Designing a minibinder against the precorrin-6y methyltransferase subunit CbiT

The surface this binder covers is made mostly of loops, with exposed tyrosine, alanine and proline side chains bordered by acidic and basic residues. It belongs to CbiT, a subunit of precorrin-6y C5,15-methyltransferase from Bacillota. All structures and effects on binding described here come from computation, and none has been measured.

Target sequence: MVVKILRWIKDEEFIRGNIPMTKFEARIITIGMLEIEKGDVFLDIGGGTGSISIEASLQGAKTYVIEKEDEGIDLIRKNSERFNIEDIEIIKNIAPLGIDNIHYFNKCFIGGSSKRLEEIVRTITDKIAPDGILVANFITLNNLTKFQSLLKQNGYRNIETRLIQASIVDEKTGLLKAQNPIFIVRGIKG

Starting binder, 64 residues: MNEADKALNLIHSGNGPTRTEVKRAYRKAERSFRKGEVSMDEIITLTPIVRDFLKQNSDQKDVQ

Predicted starting complex, target first:
Amino acid sequence: MVVKILRWIKDEEFIRGNIPMTKFEARIITIGMLEIEKGDVFLDIGGGTGSISIEASLQGAKTYVIEKEDEGIDLIRKNSERFNIEDIEIIKNIAPLGIDNIHYFNKCFIGGSSKRLEEIVRTITDKIAPDGILVANFITLNNLTKFQSLLKQNGYRNIETRLIQASIVDEKTGLLKAQNPIFIVRGIKG
Amino acid sequence: MNEADKALNLIHSGNGPTRTEVKRAYRKAERSFRKGEVSMDEIITLTPIVRDFLKQNSDQKDVQ
């Protein structure tokens, strides 16, 4: 296996359609907090455009993506082709369904849970490798605190929460355009 | 004998390994898997055995 691109992909390089996407700064920090290493097996829940999965694959992980929406699946395939990514397997399902099809993973990201966060965390916990790392992103305090509690209840250790806010300078006007803050939470399965 | 075999032997030996010893053995097997020295089938076999061991021994710890 050879990683072809040694740079991070900018947001505008992805084909997005109508699907929300984890922005550049949060994407980089998310992959960093996952501690992706060559040879890892990574599960991306709610894959969206595929941006997290594609970046993890560039770091050398074998990736599984669970995505419920046909539009998302099509975008993941298109973006994978664009960046010459071959290590992503797409599972069309509504998580936690589909997780049982994956016999081993040691890194996991939750990008979309709808109303099933508790079920998803419990299912991941039953399958994730010992010392595996689980990361999730949130924009609301209610979902943040729910996930933190679930991590504690399910035996995760080294729980770390970051609040990330980025602003981009408009090069013509010099004015800042602030992005919405995002919480990134990590736990390590004990 | 690769690191996955060593981890299985440790758990199944009847010598009563500690959680720390089993975790260490598993980490070696996982590193070997990432290097391609332990197969996917081997890590799939080992991982639930280690998970079950760690669950049982967590529930029964440990007052001195």

In the starting model, the binder uses its second and third helices. On helix 2, Y26 rests on target P130, R27 pairs with target D131, E30 hydrogen-bonds to target Y104 and N106, F33 lies against target V41 and Y104, and R34 pairs with target E37. Helix 3 adds I43, I44, T47 and L54 across target H103, Y104, A129 and P130, while binder R51 reaches the backbone of target D126 and K127. Every replacement below is in the binder.

1. For Y26->R/I43->M, the predicted effect on binding is strongly unfavorable. The original tyrosine on helix 2 covers target P130, and the isoleucine on helix 3 meets target Y104. The variant has no reliable bound arrangement, so its contacts are unknown. Putting a charge where an aromatic ring lay on proline is a plausible cause, but the more flexible methionine may contribute. The starting design stays.

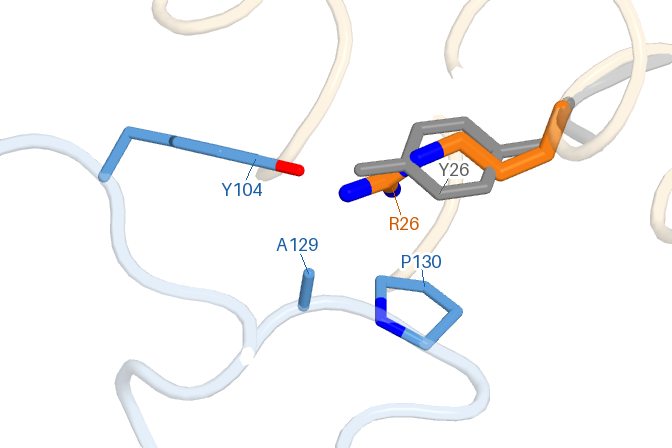
Y26->R near target Y104, A129 and P130, with the variant overlaid on the earlier pose, the old side chain in gray, the new one in orange and target residues in blue. In every panel, a dashed line is a polar contact in that particular model; some don't hold up in repeat predictions, and the text doesn't count them.

2. Against the starting design, the K23->N/E30->K variant is predicted to bind far more weakly and is dropped. On helix 2, K23 originally hydrogen-bonds to the backbone of target G190, though it sits near the like charge of target R157. Lysine at binder position 30 reverses the charge and cannot accept hydrogen bonds from target Y104 and N106. That could outweigh any relief of repulsion, although the modelled complex is too uncertain to confirm it.

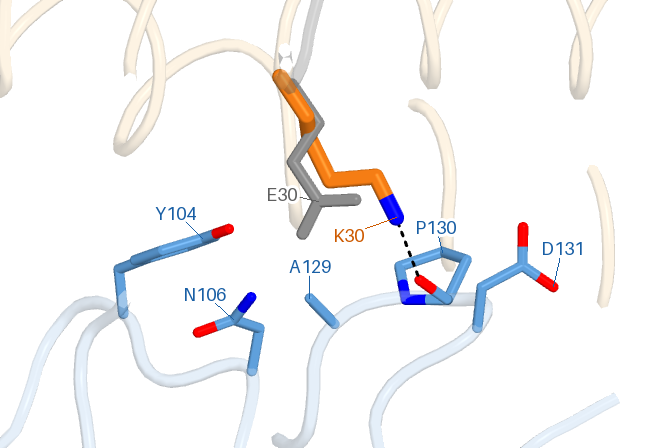
E30->K, shown with target Y104, N106, A129, P130 and D131.

3. Following P48->K/D52->A/K61->P/Q64->D, the binder is expected to bind about as strongly as before. Positions 48 and 52 lie on helix 3, and 61 and 64 in the tail. None holds a lasting contact with the target before or after, which probably explains why such drastic changes in chemistry matter so little. The starting design is kept.

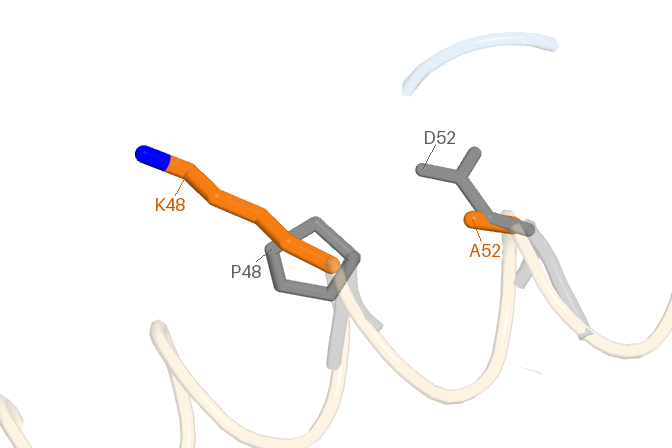
P48->K and D52->A, with no target residue near enough to be drawn.

4. With R19->E/F33->L in place, the target is predicted to be engaged worse than by the starting design. Leucine only grazes target Y104, whereas the phenylalanine ring reaches both Y104 and V41. Earlier on helix 2, position 19 gives up a faint touch on target G190. Binder R34 gains a salt bridge to target D40 and binder M40 meets Y104, but binder E30 loses its bond to target N106. The lost ring looks like the main cost, though it is not tested alone. Neither replacement is kept.

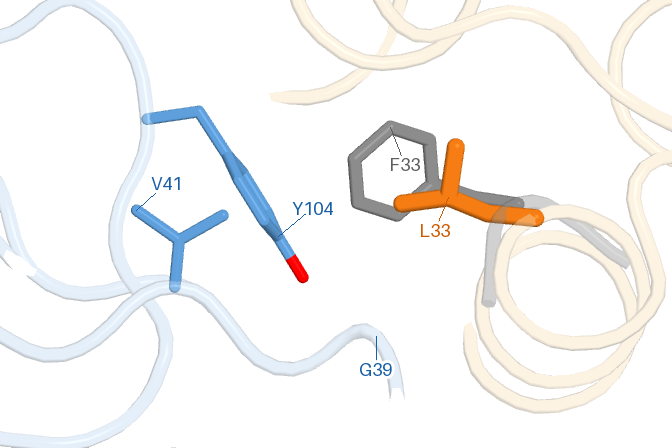
F33->L beside target G39, V41 and Y104.

5. Modelled binding under E30->Q/T47->I is impaired, so this pair is dropped too. Threonine 47 on helix 3 fits against target Y104 and A129, and a bulkier isoleucine might crowd that spot. Glutamine at binder position 30 removes a charge while remaining able to hydrogen-bond. Without a trustworthy placement of the variant, the two effects cannot be separated.

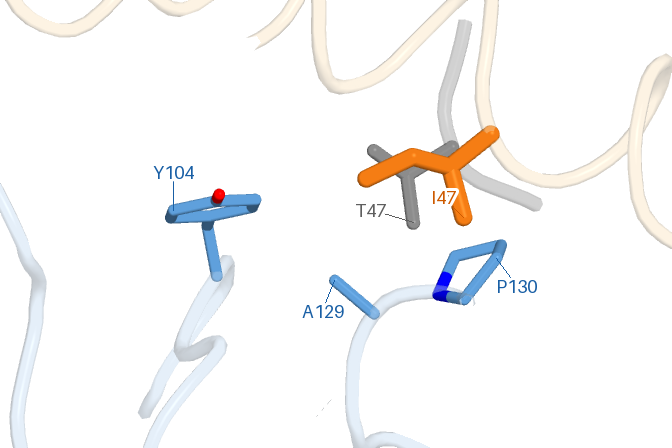
T47->I beside target Y104, A129 and P130.

6. The computed effect of E30->L/F33->A on binding is unfavorable, and the starting design stands. Leucine cannot make the glutamate's hydrogen bonds, and alanine has little of the phenylalanine's surface to offer. Both original residues contact target Y104, so a weaker hold on that tyrosine is a reasonable inference, although the variant settles into no clear position.

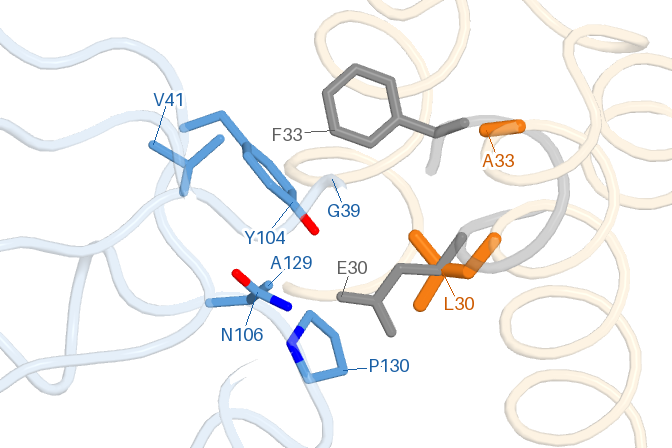
E30->L and F33->A, with target residues including V41, Y104 and N106.

7. Compared with the starting design, the R27->K/F33->A variant is predicted to bind more weakly and is set aside. Lysine 27 keeps the positive charge but not the salt bridge to target D131, and alanine 33 loses target V41 and Y104. The surrounding contacts shift as in variant 4, which hints that removing the ring changes how the binder sits.

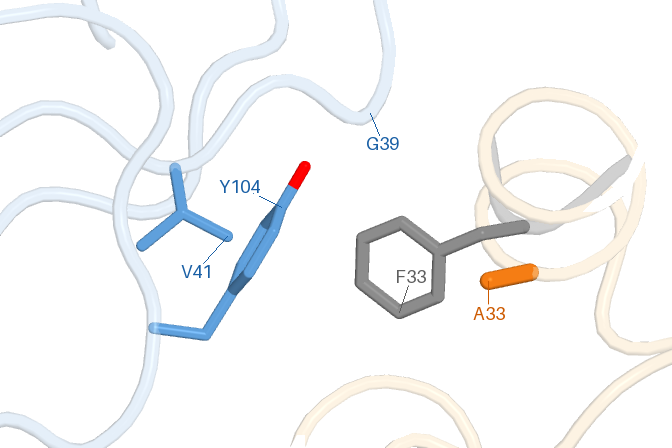
F33->A beside target G39, V41 and Y104.

8. Following E30->Q/R51->N, the binder is expected to bind more strongly. Glutamine 30 keeps the hydrogen bond to target Y104 and gives up the one to N106. On helix 3, the long arginine had reached target D126 and K127. The shorter asparagine instead bonds to target K189 and the backbone of I128, and rests against P130. Since E30->Q also appears in the weaker variant 5, these new contacts are the likelier source of the gain, though neither replacement is isolated. This becomes the best design so far.

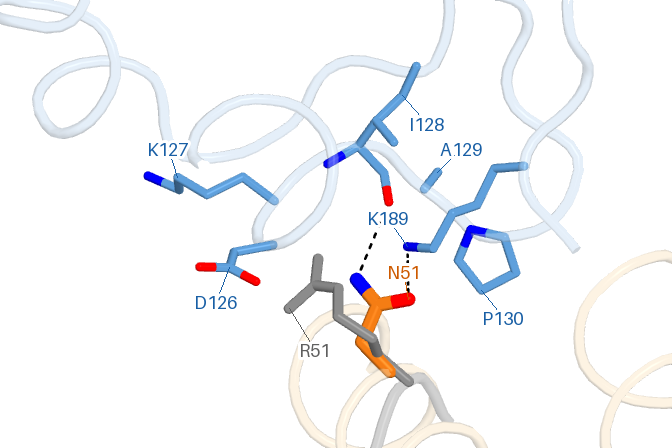
R51->N, shown with target D126 through P130 and K189.

9. With N9->A/R34->K in place, the model engages the target better than the best design so far does. On helix 2, arginine 34 formed a salt bridge only with target E37, whereas lysine pairs with both E37 and D40 and still lies against G39. Its compact charged tip seems to suit the space between the two acids. Binder M40 also comes to rest on target Y104. Position 9 on helix 1 makes no stable contact in either form. Both replacements carry forward.

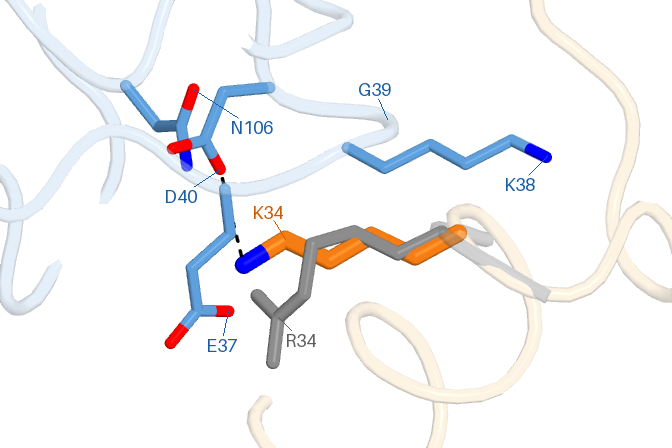
R34->K, shown with target E37, K38, G39, D40 and N106.

10. Predicted binding under Q30->E/R31->K/K34->R/N51->R is severely impaired. Three of these restore starting residues, while position 31 stays off the target. Glutamate regains its bond to target N106, but arginine 34 lacks the salt bridge to target D40, and arginine 51 trades target I128, P130 and K189 for D126 and K127. Binder M40 also leaves target Y104. The result supports the two previous gains as a group, and variant 9 remains the best design so far.

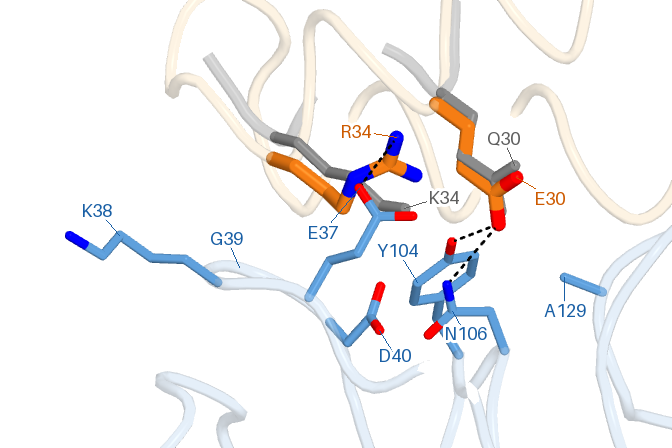
K34->R and Q30->E, with target residues including E37, D40, Y104 and N106.

11. For K34->Y/T47->M, the computed effect on binding is strongly unfavorable, and neither is kept. Tyrosine cannot supply the positive charge that pairs with target E37 and D40. Methionine, like the isoleucine in variant 5, enlarges a side chain that sits against target Y104 and A129. Either could be responsible, and no dependable complex emerges to show which.

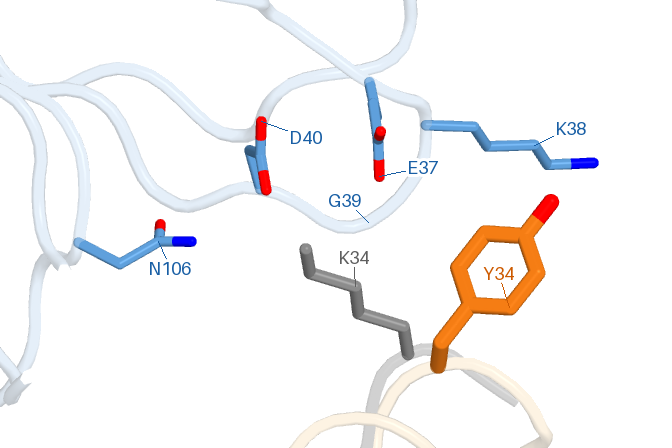
K34->Y overlaid on the earlier pose, with target E37, K38, G39, D40 and N106.

12. Set against the best design so far, the Y26->F/R27->P variant is predicted to bind far more weakly and is discarded. Its position on the target is unresolved. Phenylalanine retains the ring that covers target A129 and P130, so suspicion falls mainly on proline, which cannot form the salt bridge to target D131 and would interrupt the backbone hydrogen bonding of helix 2.

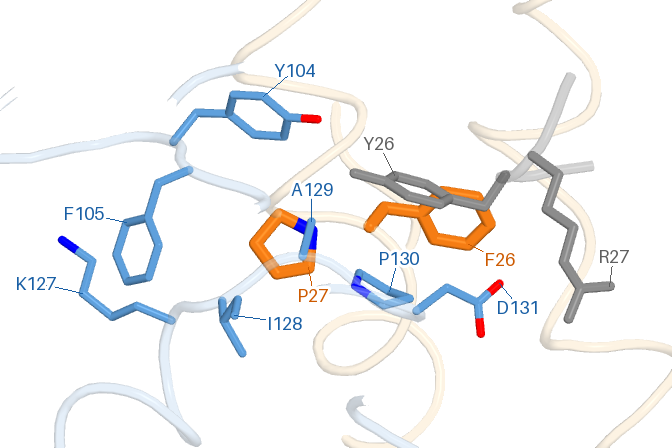
Y26->F and R27->P overlaid on the earlier pose, with target residues including Y104, A129, P130 and D131.

13. Following Y26->F/R27->K/I44->R/N51->L, the binder is expected to bind much more weakly, so variant 9 stays. Only the old contacts can guide us, because the new arrangement is uncertain. Leucine cannot reproduce the asparagine's bonds to target I128 and K189, and arginine puts a charge where isoleucine met target H103. Lysine 27 already failed to hold target D131 in variant 7. Several losses may be adding up.

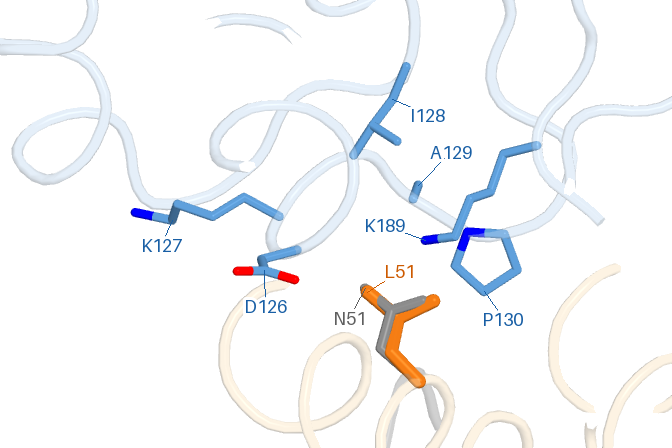
N51->L overlaid on the earlier pose, with target D126 through P130 and K189.

14. With Y26->F/V50->A/N57->H/K61->I in place, the target is predicted to be engaged better than by the best design so far. Phenylalanine covers target A129 and P130 as tyrosine did, suggesting that the hydroxyl is dispensable and that variants 12 and 13 suffered from their other replacements. Alanine 50 on helix 3 only brushes P130, where valine sat against it, and positions 57 and 61 stay clear of the target. Elsewhere, binder K23 gains a salt bridge to target D131, binder K34 settles against target D40, and binder R27 is no longer close to target R157, although binder M40 leaves target Y104. A small reseating may explain the gain, but no single replacement can claim it. All four carry forward.

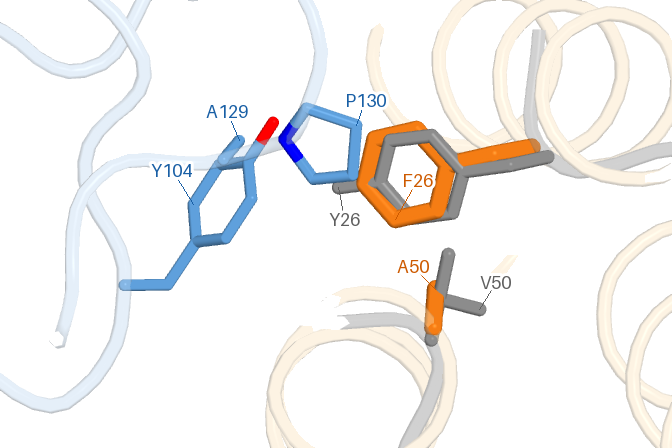
Y26->F and V50->A beside target Y104, A129 and P130.

15. Computed binding under R19->K/K34->R/I43->L/L54->A is greatly impaired, and the variant is rejected. Positions 19 and 43 keep their earlier contacts. Arginine 34, however, merely skims the target's acidic loop and makes neither salt bridge, while alanine 54 on helix 3 no longer reaches target P130. Binder F33 also comes away from target V41 and Y104. Even fairly conservative replacements, taken together, can disturb an unchanged neighbor.

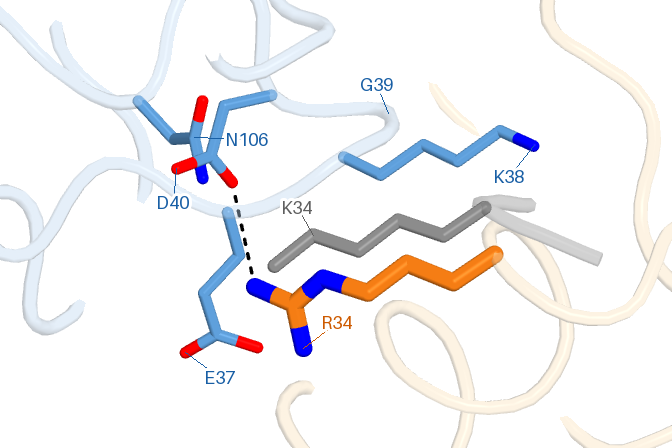
K34->R, shown with target E37, K38, G39, D40 and N106.

16. For Q30->N/F33->L, the predicted effect on binding is strongly unfavorable, and neither is kept. Asparagine still bonds to target Y104, but leucine holds neither Y104 nor V41. Binder K23 loses its salt bridge to target D131, binder K34 fits less closely against target D40, and binder R27 is again near target R157. Binder M40 returns to Y104 without rescuing the result. As in variant 4, the missing ring is a likely cause, though the shorter amide may also shift the helix.

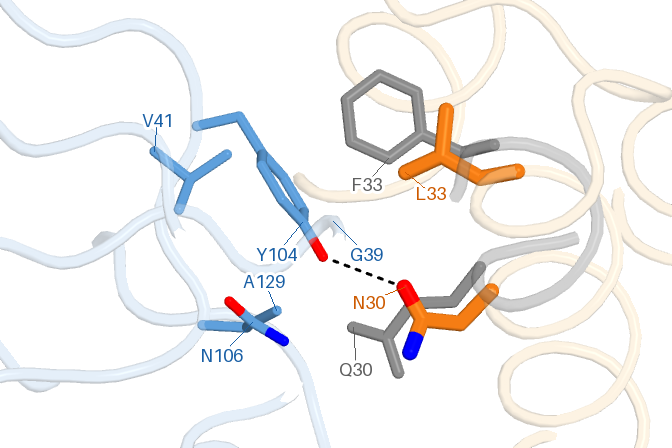
Q30->N and F33->L, with target G39, V41, Y104, N106 and A129.

The best design overall is variant 14, which is predicted to bind far better than the start and has a confidently modelled interface. It carries N9->A/Y26->F/E30->Q/R34->K/V50->A/R51->N/N57->H/K61->I.

Final sequence: MNEADKALALIHSGNGPTRTEVKRAFRKAQRSFKKGEVSMDEIITLTPIANDFLKQHSDQIDVQ

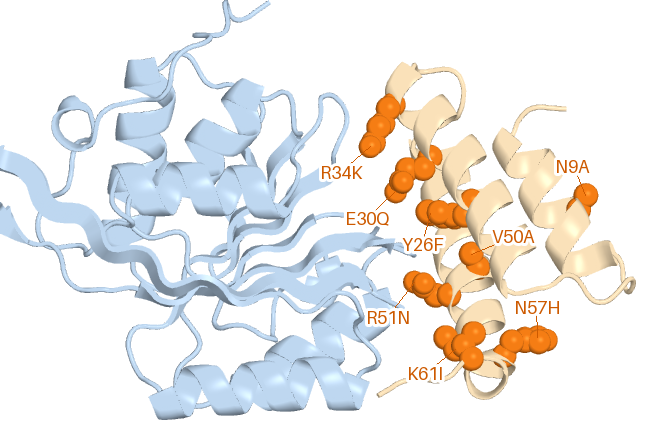
The whole final complex, with the target in pale blue, the binder in pale orange and the side chains that differ from the start as orange spheres.

For this target, the predictions favor nonpolar cover over target Y104 and P130. On the binder, that means aromatic rings at 26 and 33, aliphatic side chains at 43, 44 and 54, and a small threonine at 47. Around that core they favor neutral amides, with glutamine 30 bonding to target Y104 and asparagine 51 to target I128 and K189. Positive charges do best facing the target's acids: binder K23 and R27 at D131, and binder K34 between E37 and D40.

The predictions argue against shrinking binder F33 or L54, enlarging T47, putting charges at 26 or 44, or placing proline in helix 2. They also caution against treating lysine and arginine as interchangeable, since the modelled salt bridges favor arginine at 27 and lysine at 34. Every variant combines replacements, so these preferences are inferences, best supported where they recur, as with phenylalanine at 33 and lysine at 34.